Side-chain changes in a nanobody against an actinomycete protein

The target is a protein often found in actinomycetes clustered with signal peptidase and/or RNaseHII, possibly a single domain of it.

Target sequence: MSAEDLENYETDMELQLYREYRDVVGLFTYVVETERRFYLANHVDLQARSADGEVYFDLTLQDAWVWDVYRSARFVKNVRVITFKDVNVEELAKSDDLELLKASDLGNDLGN

Starting nanobody, numbered sequentially: QVQLVESGGGLVQPGGSLRLSCAASGSGFTVLLMGWYRQAPGEQRESVASMDFDGITYYADSVKGRFTISRDNAKNTVALQMNSLKPEDTAVYYCHALVGRRGLFRNYWGQGTQVTVSS

Modelled complex:
Amino acid sequence: MSAEDLENYETDMELQLYREYRDVVGLFTYVVETERRFYLANHVDLQARSADGEVYFDLTLQDAWVWDVYRSARFVKNVRVITFKDVNVEELAKSDDLELLKASDLGNDLGN
Amino acid sequence: QVQLVESGGGLVQPGGSLRLSCAASGSGFTVLLMGWYRQAPGEQRESVASMDFDGITYYADSVKGRFTISRDNAKNTVALQMNSLKPEDTAVYYCHALVGRRGLFRNYWGQGTQVTVSS
Repeated sequence: MSAEDLENYETDMELQLYREYRDVVGLFTYVVETERRFYLANHVDLQARSADGEVYFDLTLQDAWVWDVYRSARFVKNVRVITFKDVNVEELAKSDDLELLKASDLGNDLGN
Repeated sequence: QVQLVESGGGLVQPGGSLRLSCAASGSGFTVLLMGWYRQAPGEQRESVASMDFDGITYYADSVKGRFTISRDNAKNTVALQMNSLKPEDTAVYYCHALVGRRGLFRNYWGQGTQVTVSS
């Protein structure tokens, strides 16, 4: 497989992921962003906890979908994330489903 | 690194027309969606029009029938034809791109171009 073939394959995968998001976003109530992942979910439990003087977040998602180009199955029944980083949770407005991707701070903070 | 270069703003009388242009430069990325936002003094930024890679469009209700978005996927360019301009269209217009790269996505913004509609 040439370098050009790999680049085209990755472009196709990214387009397919975007198309899947476009098709499924209306099925979900929440957007959840962690340091490394963008999720859609219908149920979110976010708890701030403390260990050894450090605050961390214990996030549980149920009935979720994950933006991950390398996964064959992106619908995920349960997700749990333990992190010392910020977690952003927003409730979706049904009138403008694509605005959630546009408003994501994740891409804006990752070195442009 | 993606950069957006935009042009075409200016001063125009009510009922006039302007065409905004924007190009995304760089390599190693897929431009999933391109479009335009605007922000008037004292107001929140609002989406004006966007078009995804497949040609699916969104228009704000306030501009439907007057503005037309077009996109060239090969050149990673987007244009906004603005007809029948009204004073309430006065704002800074920002080019926007949603870019897929290495399994993530990123939003990029232009520096903005002023559009002023005044009699």

All structures and binding effects are computed estimates that have not been tested experimentally.

The first variant, Gly103Phe/Asn107Leu, ranks higher than the starting design and becomes the current lead. In the binder's CDR3, Phe103 lies against target Arg37 and Asp68, where glycine offered almost no contact. Leu107 trades hydrogen bonds to the backbone of target Leu101 and Lys102 for contact with Ala103. Added nonpolar surface may help, but the pose shifts and neither change is tested alone.

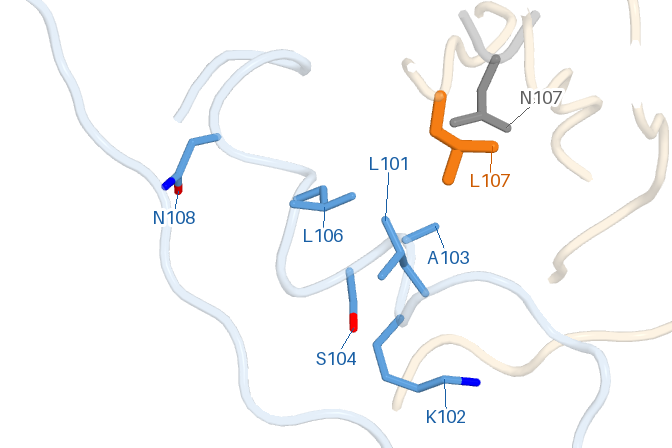
Asn107Leu near target Leu101, Lys102 and Ala103, with the old side chain gray, the new one orange and target residues blue. Only one of the repeated predictions is pictured each time, with dashes for its possible hydrogen bonds; only those that persist from model to model count as bonds in the text.

Phe53Ile/Leu104Ile leaves predicted binding about the same, and the lead stands. In CDR2, isoleucine meets target Leu15 as phenylalanine did, suggesting that a ring is unnecessary. Binder residue 104 exchanges a backbone hydrogen bond to target Trp67 for contact with Asp109.

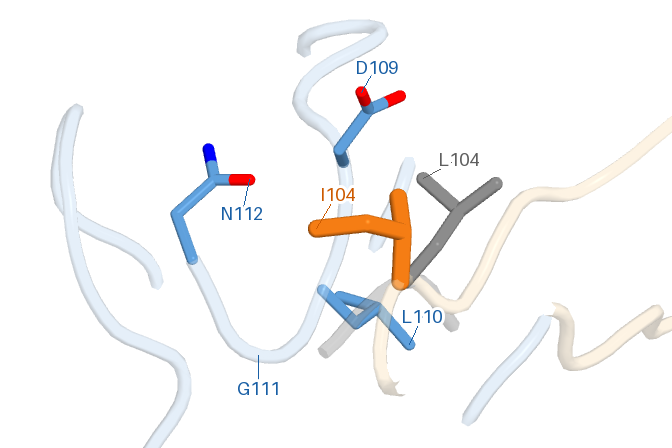
Leu104Ile near target Asp109 and Leu110, with the old binder laid onto the new pose.

Tyr58Phe/Leu104Arg ranks level with the lead and is not kept. Phe58 in CDR2 settles against target Asp97 and Leu98, while Arg104 forms a salt bridge with target Asp109. The lost hydrogen bond to target Trp67 and other contacts given up as the pose shifts may offset these gains.

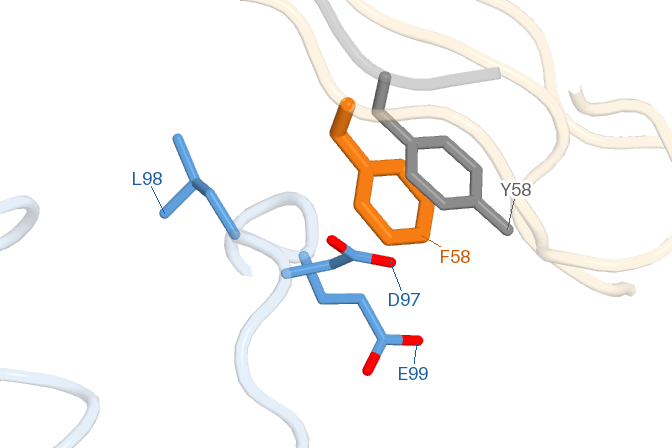
Tyr58Phe beside target Asp97, Leu98 and Glu99.

With Thr30Gly/Leu32Glu/Arg101Lys, predicted binding is much weaker, and no reliable pose emerges. In the lead's CDR1, Thr30 hydrogen-bonds to target Glu14 and Leu32 rests on target Tyr18 and Trp67; in CDR3, Arg101 pairs with target Glu10. Lysine retains the charge, so deleting a side chain and placing a carboxylate against aromatic rings are the likelier costs.

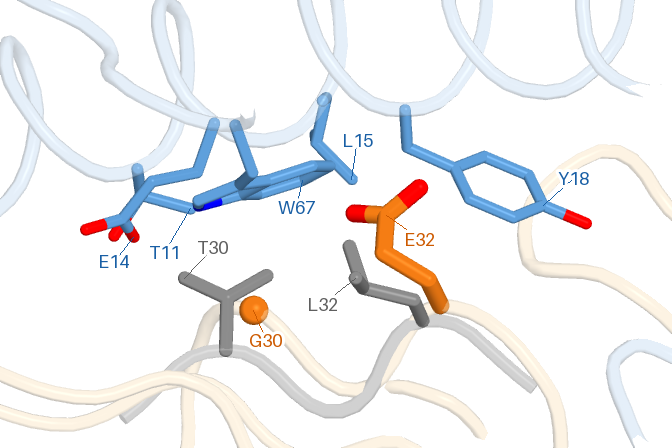
Leu32Glu and Thr30Gly laid onto the earlier pose, near target Glu14, Tyr18 and Trp67.

Asp52Val/Arg101Asn/Phe103Trp is predicted to destabilize the complex severely. Val52 in CDR2 still touches target Tyr18 but cannot reproduce aspartate's hydrogen bond to it or its salt bridge with target Arg22. Asn101 gives up the pairing with target Glu10. Losing both charge pairs plausibly outweighs the hydrogen bond Trp103 gains to target Asp68.

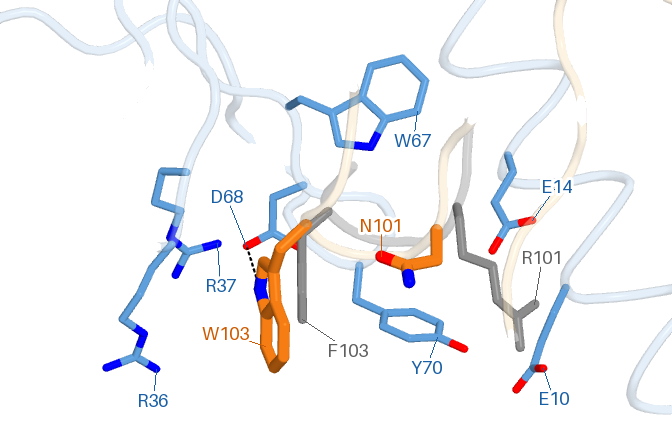
Phe103Trp and Arg101Asn near target Glu10, Arg37, Trp67 and Asp68.

Asp54Asn/Ile56Asp/Tyr58Phe ranks far lower than the lead. The binder's Asp54 bridges two arginines on a target helix, Arg19 and Arg22, whereas neutral asparagine only grazes Arg19. Asp56 supplies no replacement salt bridge and loses isoleucine's contact with target Arg22 and Leu98. Tyr58Phe appeared earlier without evident harm, so the other two changes are more suspect.

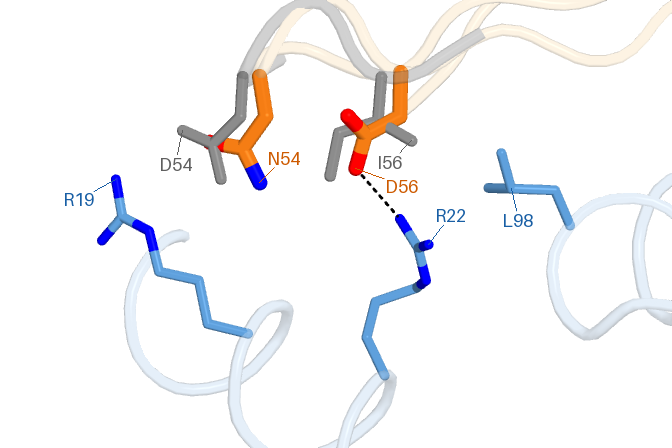
Asp54Asn and Ile56Asp near target Arg19, Arg22 and Leu98.

Leu33Asp/Tyr58Glu/Phe105Leu is predicted to diminish binding sharply and yields no dependable pose. The lead's Phe105 sits against target Tyr21, Phe38 and Trp67, while its Leu33 and Tyr58 make little contact. Two new carboxylates may be unwelcome on an acidic target, but their effect cannot be separated from that of shrinking residue 105.

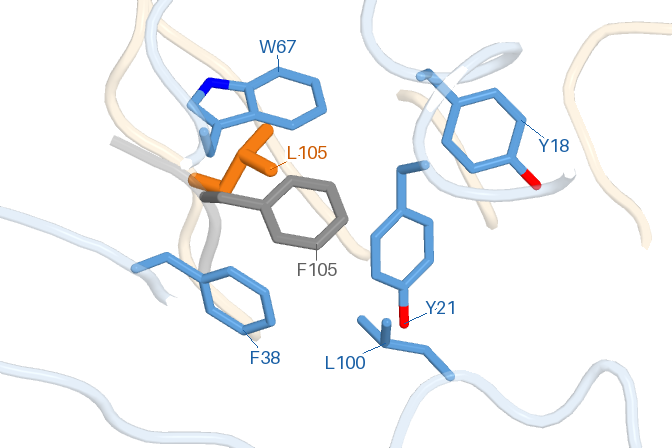
Phe105Leu laid onto the earlier pose, among target Tyr21, Phe38 and Trp67.

Predicted binding is also far weaker for Asp52Tyr/Leu104Ile/Arg106Leu, whose placement is uncertain. The lead's Arg106 scarcely reaches the target, and Leu104Ile was previously tolerated. That points toward Tyr52, which puts a bulky neutral ring where a small carboxylate engaged target Tyr18 and Arg22.

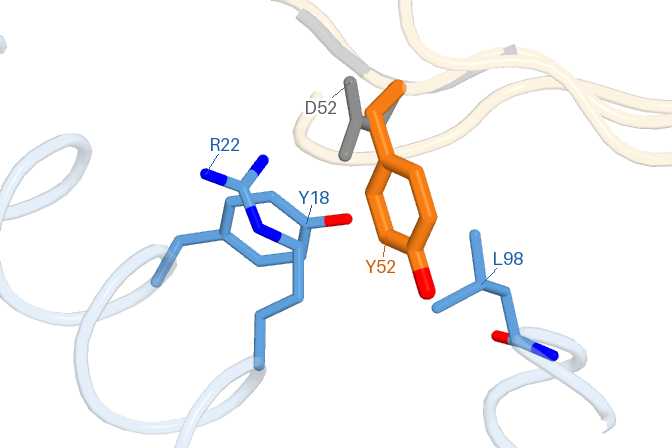
Asp52Tyr laid onto the earlier pose, near target Tyr18, Arg22 and Leu98.

Phe103Gly/Leu107Thr ranks much lower. Gly103 gives up the ring's contact with target Arg37 and Asp68, and Thr107 only brushes target Ala103. The neighboring binder Arg102 also loses hydrogen bonds to target Trp67 and Val69. Like the first variant, this suggests that one or both larger hydrophobic residues help seat CDR3.

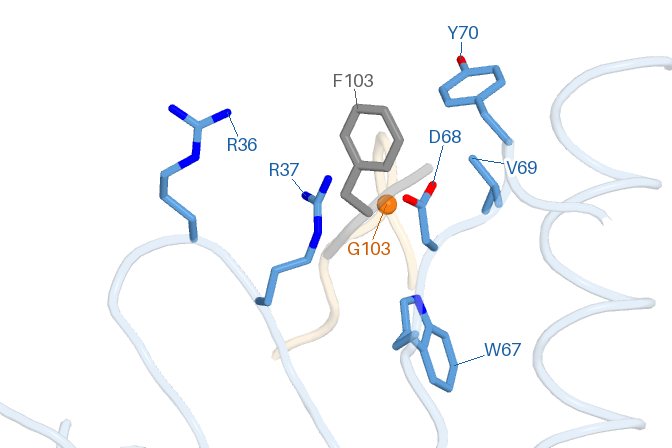
Phe103Gly near target Arg37, Trp67, Asp68 and Val69.

Gly28Arg/Phe53Ile/Phe105Leu is predicted to boost binding and becomes the current lead. Arg28 gives CDR1 a salt bridge to target Glu7, where glycine had no lasting contact. Ile53 reaches target Tyr18 as well as Leu15, and Leu105 preserves the contacts with target Tyr21, Phe38 and Trp67. The new charge pair may contribute. Leucine can evidently serve at 105, which shifts suspicion for the earlier loss toward Asp33 and Glu58.

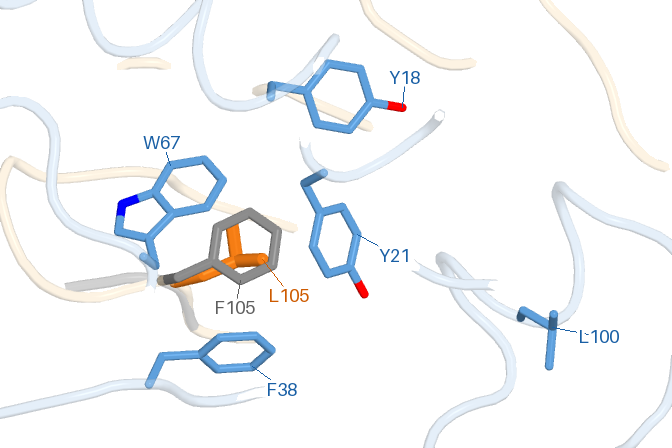
Phe105Leu among target Tyr21, Phe38 and Trp67.

Thr30Ile/Ile56Gly/Gly100Ser is predicted to stabilize the complex further and takes over as the lead. Ile30 lies against target Thr11 and Glu14, surrendering threonine's hydrogen bond to Glu14, while Ser100 in CDR3 supplies one instead. Gly56 drops the contact with target Arg22. The pose shifts, and the binder's framework Tyr37 gains hydrogen bonds to the backbone of target Glu99 and Leu101, so the benefit may lie partly in the overall fit.

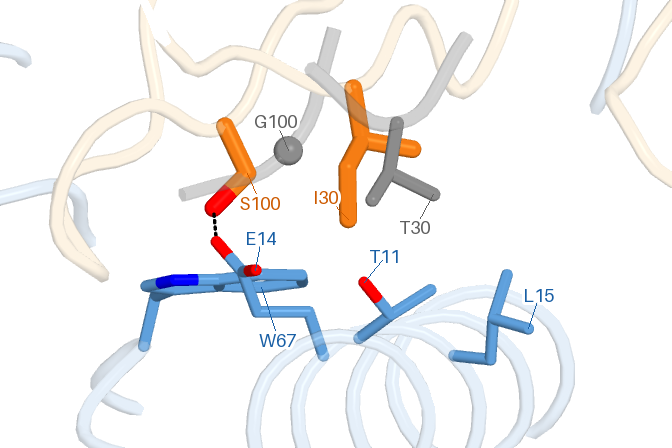
Thr30Ile and Gly100Ser near target Thr11, Glu14 and Trp67.

For Ile30Arg/Leu98Phe/Phe103Gly, predicted binding is considerably weaker. Arg30 gains a salt bridge to target Glu14, but binder Phe98 touches only target Tyr21, where leucine also reached Phe38. Gly103 abandons the ring's contacts, which in this lead are with target Glu10, Glu14, Val69 and Tyr70. One charge pair apparently cannot repay the lost packing.

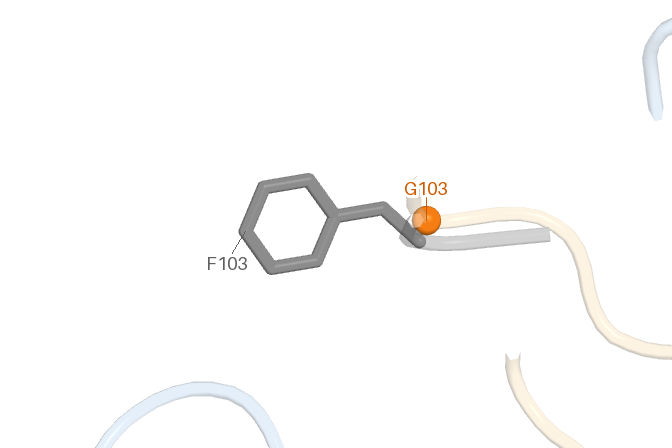
Phe103Gly with the old binder laid onto the new pose, and no target residue close enough to draw.

Leu33Asp/Ser100Gly ranks far below the lead. Asp33 finds a salt bridge with target Arg22 but loses leucine's contact with target Leu98 and Leu100, and Gly100 cannot supply serine's hydrogen bond to target Glu14. Both variants carrying Asp33 fare poorly, consistent with a nonpolar preference there.

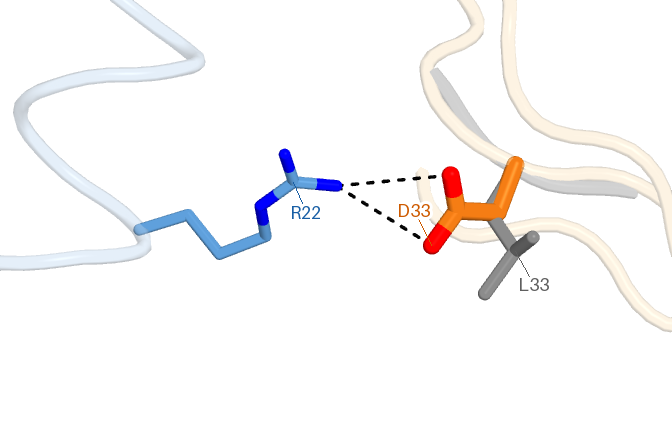
Leu33Asp near target Arg22, with the old binder laid onto the new pose.

Asp52Tyr/Asp54Glu/Leu107Ala is predicted to destabilize the complex greatly, and its pose is unresolved. Tyr52 again removes the carboxylate facing target Tyr18 and Arg22. Glu54 keeps its charge but may be too long for target Arg19 and Arg22, and Ala107 shortens a side chain that now rests on target Glu33.

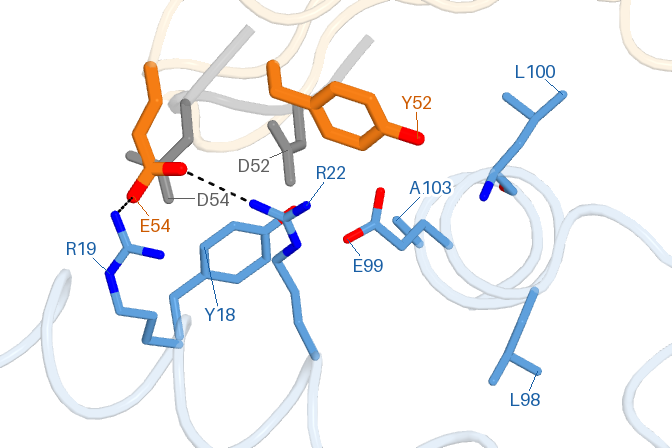
Asp52Tyr and Asp54Glu near target Tyr18, Arg19 and Arg22.

Asp52Met/Gly56Phe/Leu107Tyr likewise ranks far lower, without a trustworthy pose. Methionine cannot form aspartate's salt bridge to target Arg22, and the two new rings may crowd sites near target Leu98 and Glu33. Every replacement of binder Asp52 accompanies a large predicted loss, although none is tested alone.

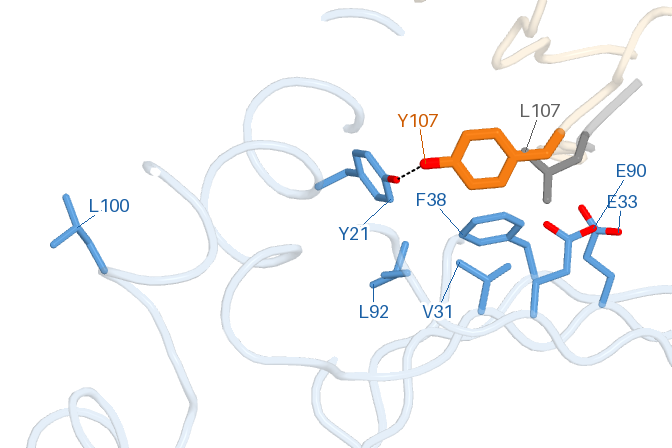
Leu107Tyr near target Val31, Glu33 and Phe38.

Asp54Glu/Phe103His/Leu105Tyr is predicted to diminish binding drastically, and no convincing arrangement is found. Besides lengthening the binder's partner for target Arg19 and Arg22, it puts more polar rings at CDR3 sites facing target Val69, Tyr70, Phe38 and Trp67. Burying those polar groups could be costly.

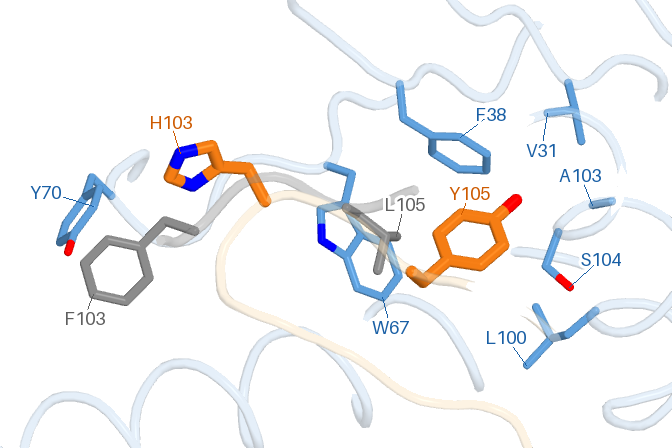
Phe103His and Leu105Tyr near target Phe38, Trp67 and Tyr70.

Arg28Gly/Gly56Ile/Phe103Gly ranks lower than the lead. Gly28 loses a salt bridge, by now with target Glu10, while Ile56 regains contact with target Arg22. Gly103 makes backbone hydrogen bonds to target Glu14 and Trp67 but lacks the ring's packing. These bonds may explain why the drop is milder than in the other variants that remove Phe103.

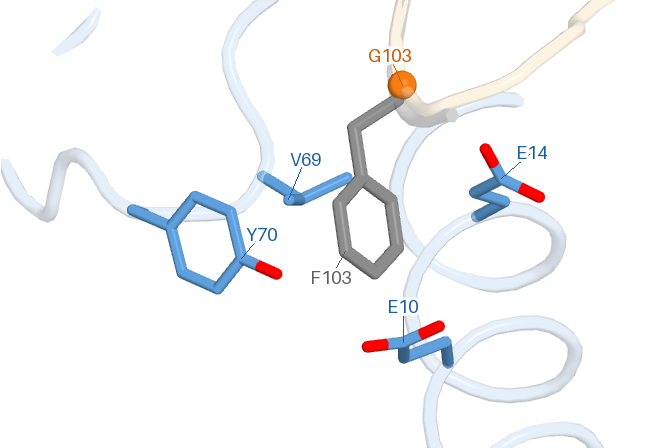
Phe103Gly near target Glu10, Glu14, Val69 and Tyr70.

With Leu32Ile/Asp54Thr, predicted binding is much weaker. Ile32 keeps leucine's contacts with target Tyr18 and Trp67. Thr54 touches Tyr18 too, but offers a hydrogen bond to target Arg22 in place of salt bridges to both Arg19 and Arg22. The missing charge is the likelier cause, though the pose also moves.

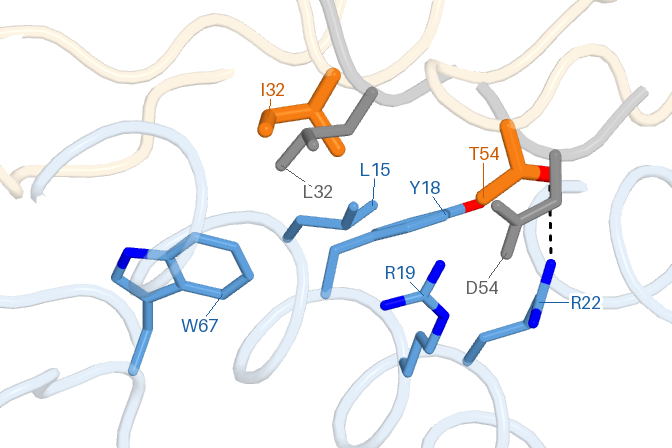
Asp54Thr and Leu32Ile near target Tyr18, Arg19, Arg22 and Trp67.

The best design overall carries Gly28Arg/Thr30Ile/Phe53Ile/Ile56Gly/Gly100Ser/Gly103Phe/Phe105Leu/Asn107Leu. It ranks far higher than the start, and its interface is modeled with confidence.

Final sequence: QVQLVESGGGLVQPGGSLRLSCAASGSRFIVLLMGWYRQAPGEQRESVASMDIDGGTYYADSVKGRFTISRDNAKNTVALQMNSLKPEDTAVYYCHALVSRRFLLRLYWGQGTQVTVSS

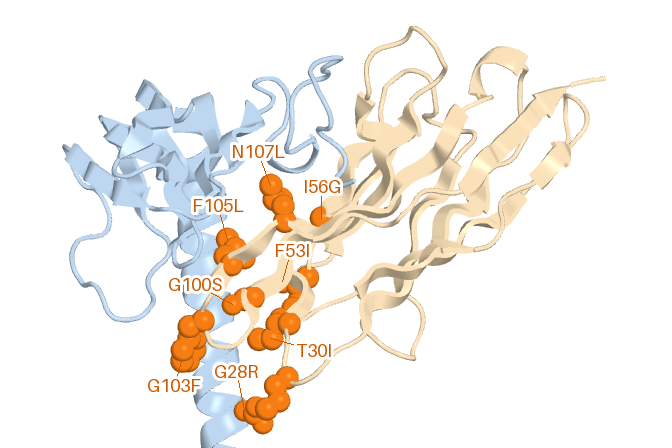
The final complex, with the target pale blue, the binder pale orange and side chains that differ from the start as orange spheres.

The predictions favor aspartates at binder positions 52 and 54, facing target Tyr18, Arg19 and Arg22. Around them they favor nonpolar side chains: binder Leu32, Ile53, Leu98 and Leu105 cover target Leu15, Tyr18, Tyr21, Phe38 and Trp67, while binder Leu33 meets target Leu98 and Leu100. Phenylalanine is preferred at binder position 103, against target Val69 and Tyr70, as is leucine at 107. Binder Arg28, Ile30 and Ser100 appear to suit the target helix bearing Glu10, Thr11 and Glu14.

The predictions disfavor replacing either aspartate, even with glutamate at 54, placing acids at binder positions 32 or 33, and stripping the ring from 103. Because the changes come in groups, these preferences are inferences, and a new salt bridge is no assurance of stronger predicted binding when it comes at the expense of nonpolar contact.